The starting design was a 69-residue minibinder modelled against a PadR family transcriptional regulator from an unclassified Treponema, possibly a single domain of that protein.

Target sequence: MSRENRSKFAILGFLDLAPMSGYDIKKFAAYSLSHFWNEDYGHIYPTLRALETEGLAEKSTEAGQGKPDRHVYAITGKGQAVLNAWLAAAPLRANLRIEFLLKVFFGSRLSPDRFRVMLVTEAESCERALEELKATGVHLEKEISAGGERAKEARFQRMSLRYGVKYYEATRDWCRESMEDL

Starting design: SISTPSEIRDEFWSLAKQENGKKKVEAFLDEAEKEVAGNPELSKIVRAFKLLSPFLFFFSGGSLSKLSR

In silico complex, binder last:
Amino acid sequence: MSRENRSKFAILGFLDLAPMSGYDIKKFAAYSLSHFWNEDYGHIYPTLRALETEGLAEKSTEAGQGKPDRHVYAITGKGQAVLNAWLAAAPLRANLRIEFLLKVFFGSRLSPDRFRVMLVTEAESCERALEELKATGVHLEKEISAGGERAKEARFQRMSLRYGVKYYEATRDWCRESMEDL
Amino acid sequence: SISTPSEIRDEFWSLAKQENGKKKVEAFLDEAEKEVAGNPELSKIVRAFKLLSPFLFFFSGGSLSKLSR
Repeated sequence: MSRENRSKFAILGFLDLAPMSGYDIKKFAAYSLSHFWNEDYGHIYPTLRALETEGLAEKSTEAGQGKPDRHVYAITGKGQAVLNAWLAAAPLRANLRIEFLLKVFFGSRLSPDRFRVMLVTEAESCERALEELKATGVHLEKEISAGGERAKEARFQRMSLRYGVKYYEATRDWCRESMEDL
Repeated sequence: SISTPSEIRDEFWSLAKQENGKKKVEAFLDEAEKEVAGNPELSKIVRAFKLLSPFLFFFSGGSLSKLSR
């Protein structure tokens, strides 16, 4: 389960939507997956090269409009088969690495006042994340209301977004409840 | 007018970085969708960008210039 192995499926997912430049993928992946798949896409080009070498994506050149030409990638039939097989497989069990909870686990080494500050800070972080997710959700509702092909895809994106909303609401509420036990 | 994929990509990312980028991108993609409706390749790109663009913008007033740096 290397970082490159997991990144390749995300990249294939974007390429299945349309041919994209490395810049397109980097920006869309960094933002559209940020609420559950937080990766540094600064290393996208080695993964794109690997996909090309494996025959899962093919590279072409697009003429620039008064700018240098750019490399664009398109998913191949083999790439679509690999993506479909991965989607059909049971997801790997998540390896949760939540630093906040690690600090809670060893929290007896903090004074009660310092531990309270940690809980307040986390709750505020959750509130900011919730505002971002809810704003994105309003946008998705517009796409769903418009109907058509985009509405079908947007409903699945809304499902993943709603998971994030529940996660941050639960964490925020836990922080506030836990402060009452101090 | 839109006749190449680069015209879509270049305009989209240029608008996304401007003030009120969210609204400008939405307006651009809506018009692009109508203009390229007879071209399956270009329509696929516009559709993908419309699907993904809602995730690009946060509480910054709909502009990536404040969040994407």

The binder sat mainly on its first and third helices. In the first, Arg9 and Asp10 formed salt bridges with target Asp24, Glu62 and Arg70, while Phe12 and Trp13 lay against target Phe28. The third set Leu51, Leu52, Phe55 and Leu56 into a largely nonpolar surface around target Leu17, Phe28 and Tyr31. All structures and binding outcomes here were computed, and none was measured.

The first design, with tyrosine in place of Arg9 and methionine in place of Leu52, ranked lower than the start. No reliable binding pose emerged. The swaps removed salt bridges to target Asp24 and Glu62 and altered the side chain touching target Phe14, Leu17 and Phe28; either could have mattered.

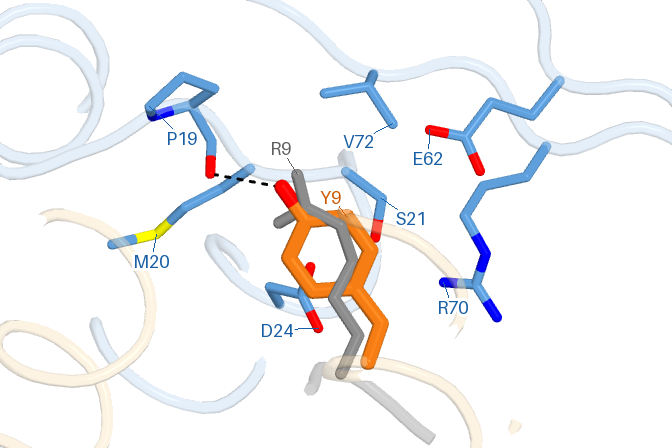
Tyrosine in place of Arg9 near target Asp24, Glu62 and Arg70, with the old side chain gray, the new one orange and target residues blue. Only one of the repeated predictions is pictured each time, with dashes for its possible hydrogen bonds; the discussion ignores those that don't recur across predictions.

Alanine in place of Phe58, with aspartate in place of Ser68, was predicted to be advantageous and became the best design so far. Both lay in the binder's closing loop. Asp68 formed a salt bridge with target Lys27, which serine had only grazed, while Ala58 gave up most of the ring's contact with target Glu132. Pairing charges and withdrawing a nonpolar ring from an acid were both plausible benefits.

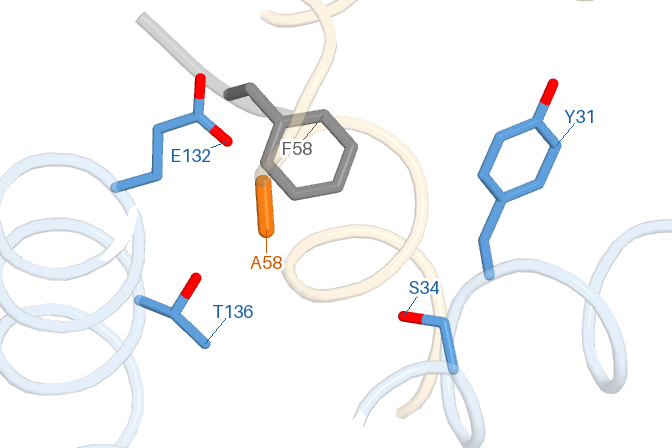
Alanine in place of Phe58, near target Glu132 and Thr136.

Lysine in place of Arg9, alanine in place of Pro54, asparagine in place of Leu56 and leucine in place of Phe59 together gave a far poorer predicted binder. The model could not place it confidently. Lysine kept the charge but offered fewer hydrogen-bond donors, and asparagine put a polar group where leucine had met target Phe28 and Tyr31. No single cause could be isolated.

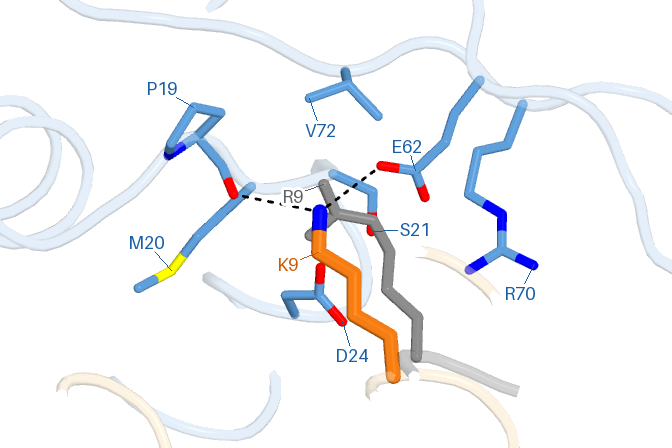
Lysine in place of Arg9, near target Pro19, Asp24 and Glu62.

Tyrosine in place of Arg9 returned, now with serine in place of Leu52, and the design ranked far below the best so far. Again its pose was uncertain. Besides the missing arginine salt bridges, a small polar serine was probably a poor filler for the space among target Phe14, Leu17 and Phe28.

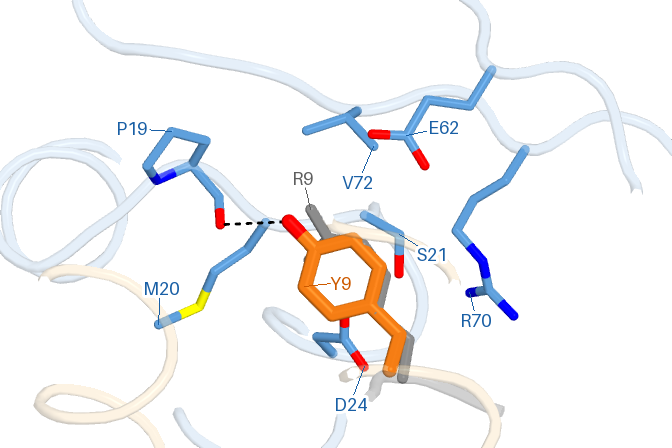
Tyrosine in place of Arg9, beside target Asp24, Glu62 and Val72.

Tyrosine in place of Asp10 and leucine in place of Ile45 were predicted to be tolerated, with no clear gain, and were not kept. In the first helix, Tyr10 traded the salt bridge to target Arg70 for packing against Lys67, Pro68 and Arg70 and a hydrogen bond to the Pro68 backbone, apparently an even exchange. Leu45, like isoleucine, only brushed target Ala18 and Pro19.

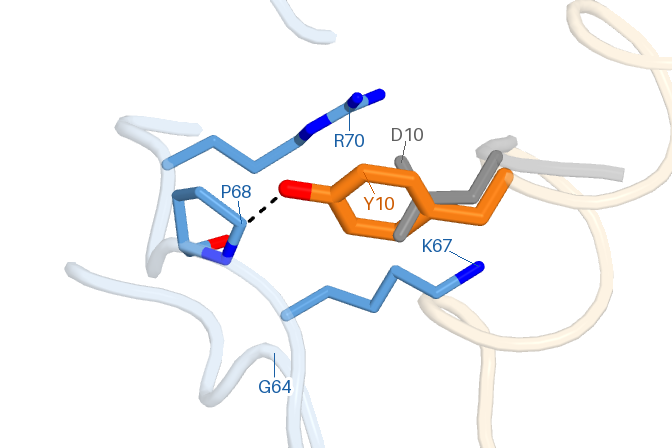
Tyrosine in place of Asp10, near target Lys67, Pro68 and Arg70.

With isoleucine in place of Ser53 and lysine in place of Ala58, the design underperformed in silico. Lys58 reached target Tyr31, but Ile53 in the third helix made no lasting contact. Binder Arg9 and Trp13 also lost packing against target Arg70 and Asp24, respectively, which may have outweighed the addition.

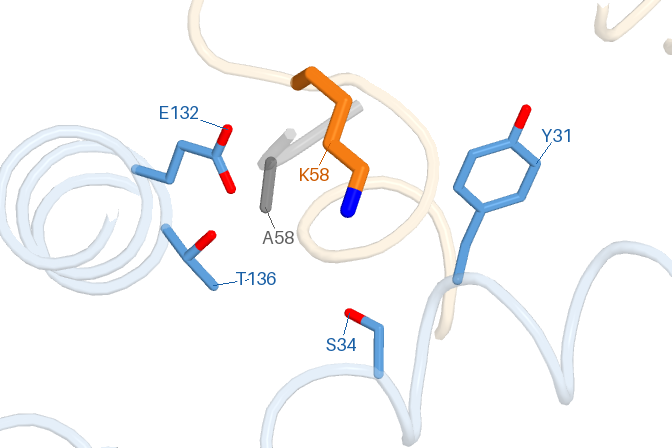
Lysine in place of Ala58, near target Tyr31 and Glu132.

Isoleucine in place of Ala48 and lysine in place of Leu51 were predicted to be severely damaging. No dependable pose remained. Both third-helix residues had touched target Leu17, and Leu51 had also nestled against target Glu153, Ala154 and Gln157. Burying a charge there was a likely cost, although crowding by isoleucine could have contributed.

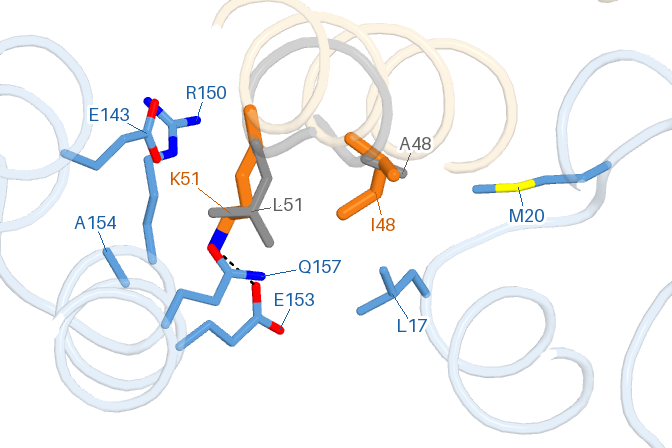
Lysine in place of Leu51 and isoleucine in place of Ala48, near target Leu17, Ala154 and Gln157.

A design with serine in place of Arg47 and isoleucine in place of Lys50 outperformed the best so far in silico and replaced it. Both positive third-helix side chains had sat beside target Arg150. Now Ser47 hydrogen-bonded to that arginine and Ile50 rested against it, suggesting that repulsion had given way to favorable contact.

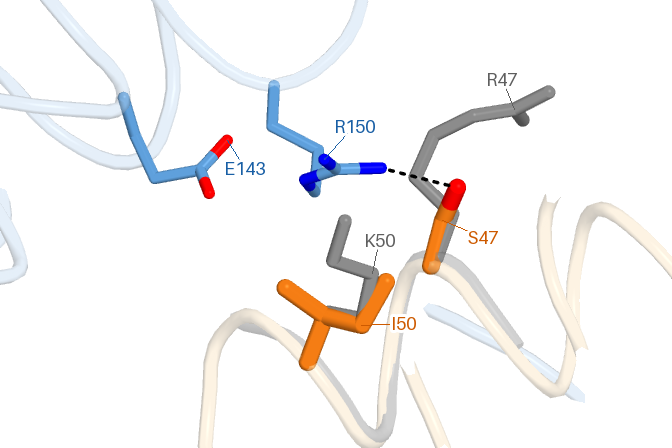
Isoleucine in place of Lys50 and serine in place of Arg47, near target Glu143 and Arg150.

Histidine in place of Leu52 and threonine in place of Phe55 ranked lower. His52 kept leucine's nonpolar neighbors and added a hydrogen bond to target Ser32. Thr55 touched target Tyr31 and Ser32 but could not reach Thr136, Leu140 or Gln157 as the ring had. The hydrogen bond seemed insufficient to repay a smaller, more polar core.

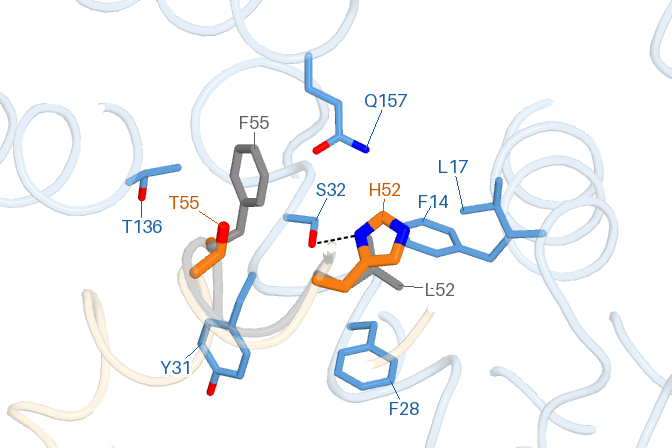
Histidine in place of Leu52 and threonine in place of Phe55, near target Phe28, Ser32 and Thr136.

Alanine in place of Ile45 plus glutamate in place of Ser47 made a much poorer predicted binder. Despite its opposite charge, Glu47 formed no salt bridge with target Arg150, and serine's hydrogen bond disappeared. Position 45 had scarcely touched the target, so these local changes did not fully explain so large a drop.

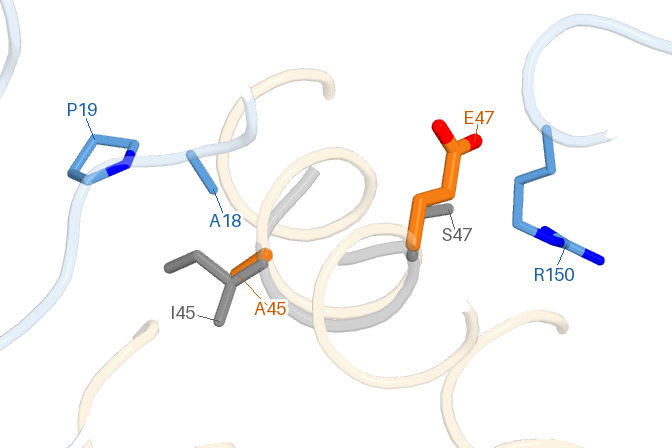
Glutamate in place of Ser47 and alanine in place of Ile45, near target Arg150, Ala18 and Pro19.

The next design had isoleucine in place of Phe12, leucine in place of Phe49, asparagine in place of Leu56 and arginine in place of Leu67, and it ranked far lower. Its placement was unreliable. Phe12, Phe49 and Leu56 had all met target Phe28, and Leu67 had leaned on target Tyr31, so the swaps probably stripped too much nonpolar cover from these rings at once.

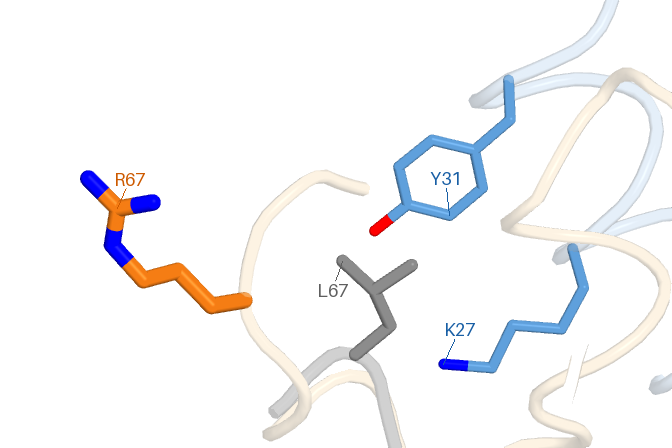
Arginine in place of Leu67, laid onto the earlier design's pose near target Lys27 and Tyr31.

Glutamate in place of Asp10 and arginine in place of Phe49 were predicted to be highly damaging, leaving no trustworthy pose. Glutamate preserved the charge facing target Arg70. The likelier problem was arginine, which brought a charge against target Phe28, even though target Asp24 was nearby.

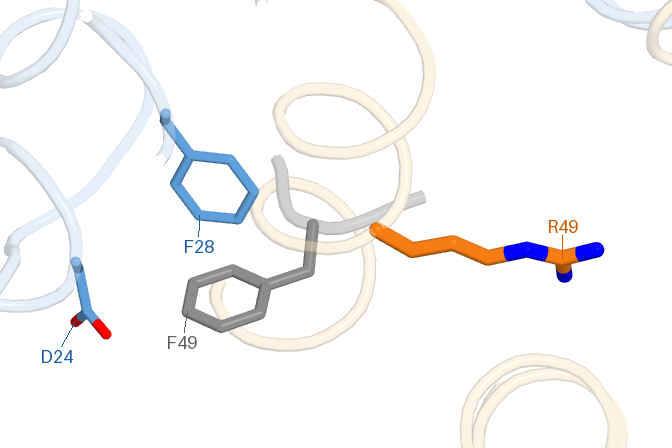
Arginine in place of Phe49, laid onto the earlier design's pose near target Asp24 and Phe28.

Phenylalanine in place of Arg9, arginine in place of Ser47, leucine in place of Phe49 and tyrosine in place of Pro54 ranked about level with the best so far and were not kept. Phe9 lost the salt bridges but lay against target Pro19, Met20, Asp24 and Arg70, and Leu49 still met target Phe28. Arg47 paired with target Glu149, and Tyr54 hydrogen-bonded to target Glu143. Arg9 was thus replaceable in this combination, perhaps because new contacts compensated.

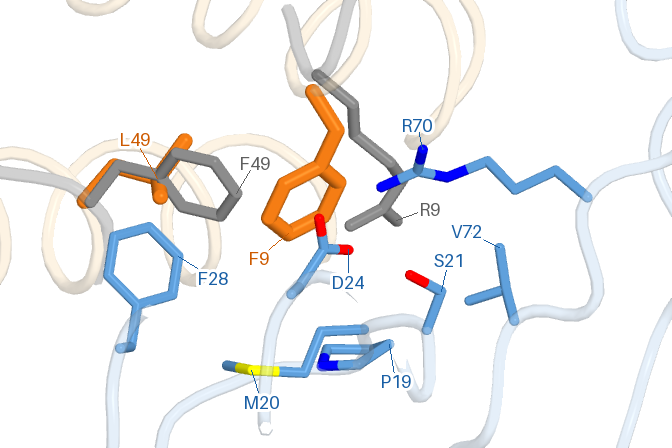
Phenylalanine in place of Arg9 and leucine in place of Phe49, near target Pro19, Met20, Asp24 and Phe28.

Alanine in place of both Pro5 and Ser6, leucine in place of Phe59 and arginine in place of Ser65 gave a better predicted binder, which became the best design so far. In the closing loop, Arg65 lay along target Tyr31 and hydrogen-bonded to that residue and to target Ser34, where serine had held no stable contact. Leu59 shifted to target Glu131, while the first-helix alanines gave up a hydrogen bond and some packing at target Glu62. The new loop anchor was a plausible source of the gain, but was not tested alone.

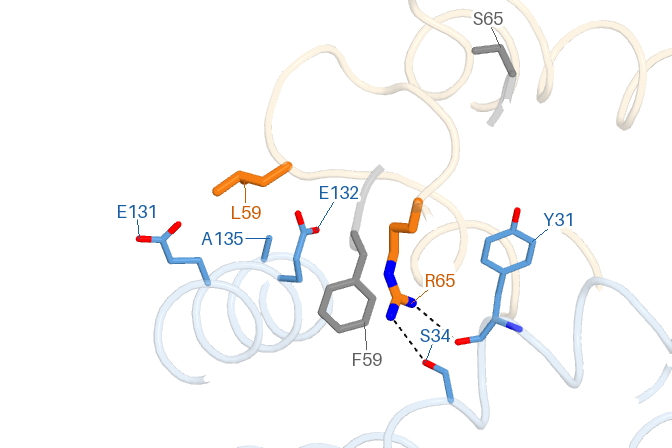
Leucine in place of Phe59 and arginine in place of Ser65, with the old binder laid onto the new pose near target Tyr31, Ser34 and Glu131.

Asparagine in place of Ala6, lysine in place of Glu33, glutamate in place of Ser47 and isoleucine in place of Ala48 underperformed in silico. Asn6 hydrogen-bonded to target Glu62, Glu47 paired with target Arg150, and Ile48 added contact with target Ala18. However, Lys33 in the second helix turned a salt bridge with Arg150 into a like-charge encounter, and binder Leu52 lost target Leu17. Those costs may have dominated.

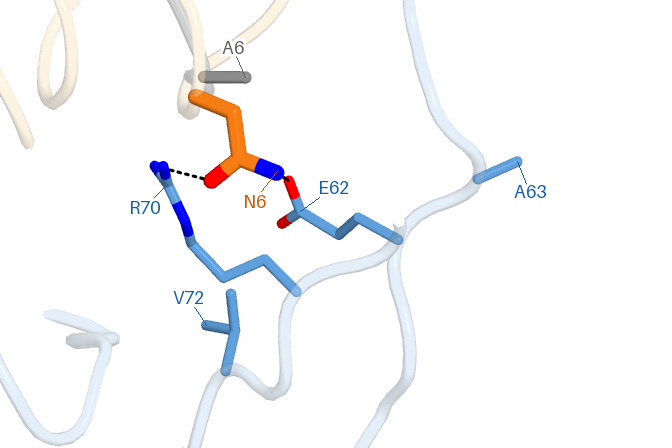
Asparagine in place of Ala6, near target Glu62 and Arg70.

Glutamate in place of Lys23 and aspartate in place of Ser63 ranked lower. Neither position, in the second helix and closing loop respectively, held a persistent target contact before or after. The contacts left the decline unexplained.

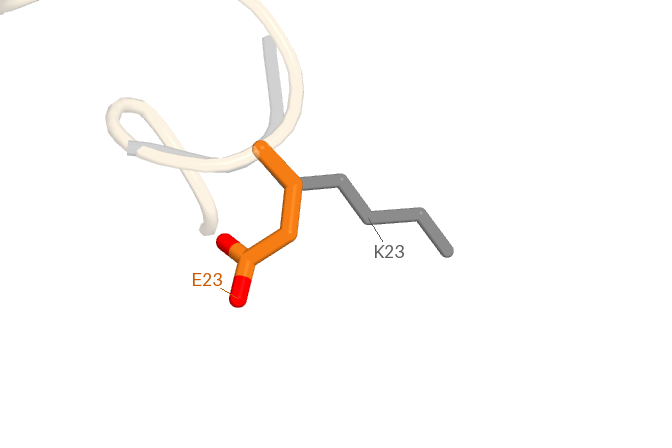
Glutamate in place of Lys23, with no target residue close enough to be drawn.

Phenylalanine in place of Ala6 and arginine in place of Ser47 produced a far poorer predicted binder. Phe6 left target Glu62 for Gly64, Lys67 and Arg70. Arg47 lost serine's hydrogen bond and sat against target Arg150, this time without a salt bridge to Glu149, so uncompensated positive charge may have contributed.

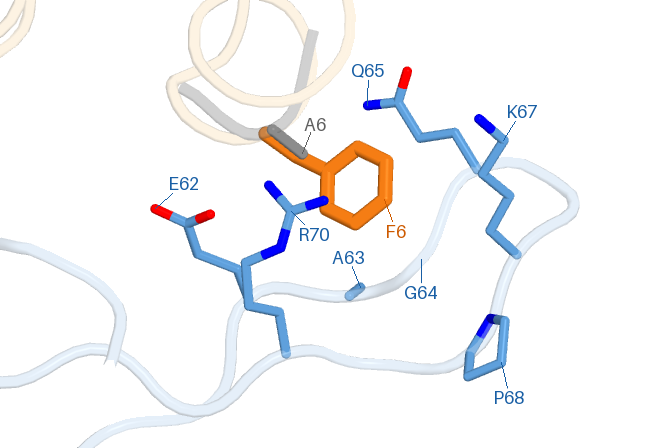
Phenylalanine in place of Ala6, near target Glu62, Gly64, Lys67 and Arg70.

The best design overall carried Ala5, Ala6, Ser47, Ile50, Ala58, Leu59, Arg65 and Asp68. It ranked far above the start, with a confidently predicted interface, although Asp68's salt bridge was no longer among its contacts.

Final design: SISTAAEIRDEFWSLAKQENGKKKVEAFLDEAEKEVAGNPELSKIVSAFILLSPFLFALSGGSLRKLDR

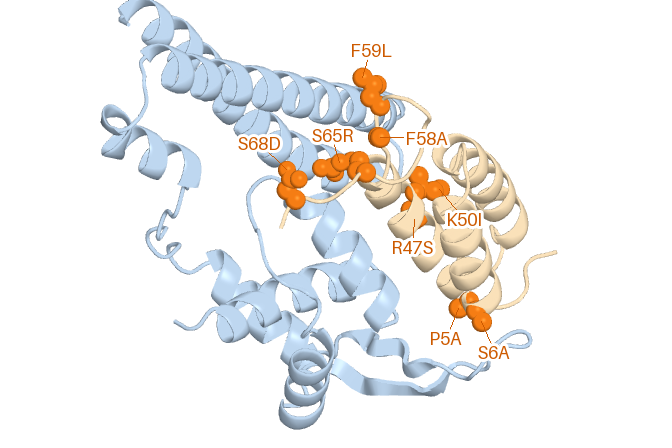
The whole final complex, with the target pale blue, the binder pale orange and side chains that differ from the start as orange spheres.

For this target, the predictions favored a nonpolar core of binder Phe12, Trp13, Leu51, Leu52, Phe55 and Leu56, with phenylalanine or leucine at 49, covering target Leu17, Phe28, Tyr31 and their neighbors. Around target Arg150 they favored a small hydrogen-bonding Ser47, nonpolar Ile50 and acidic Glu33. Arg9 facing target Asp24 and Glu62 was the best-supported choice, though not the only workable one, and position 10 accepted aspartate or tyrosine beside target Arg70. The top-ranked design also had alanines at 6 and 58 and Arg65 anchored on target Tyr31 and Ser34. The predictions argued against polar or charged residues in the core and unpartnered positive charge near Arg150, with the caution that every swap was judged in combination with others.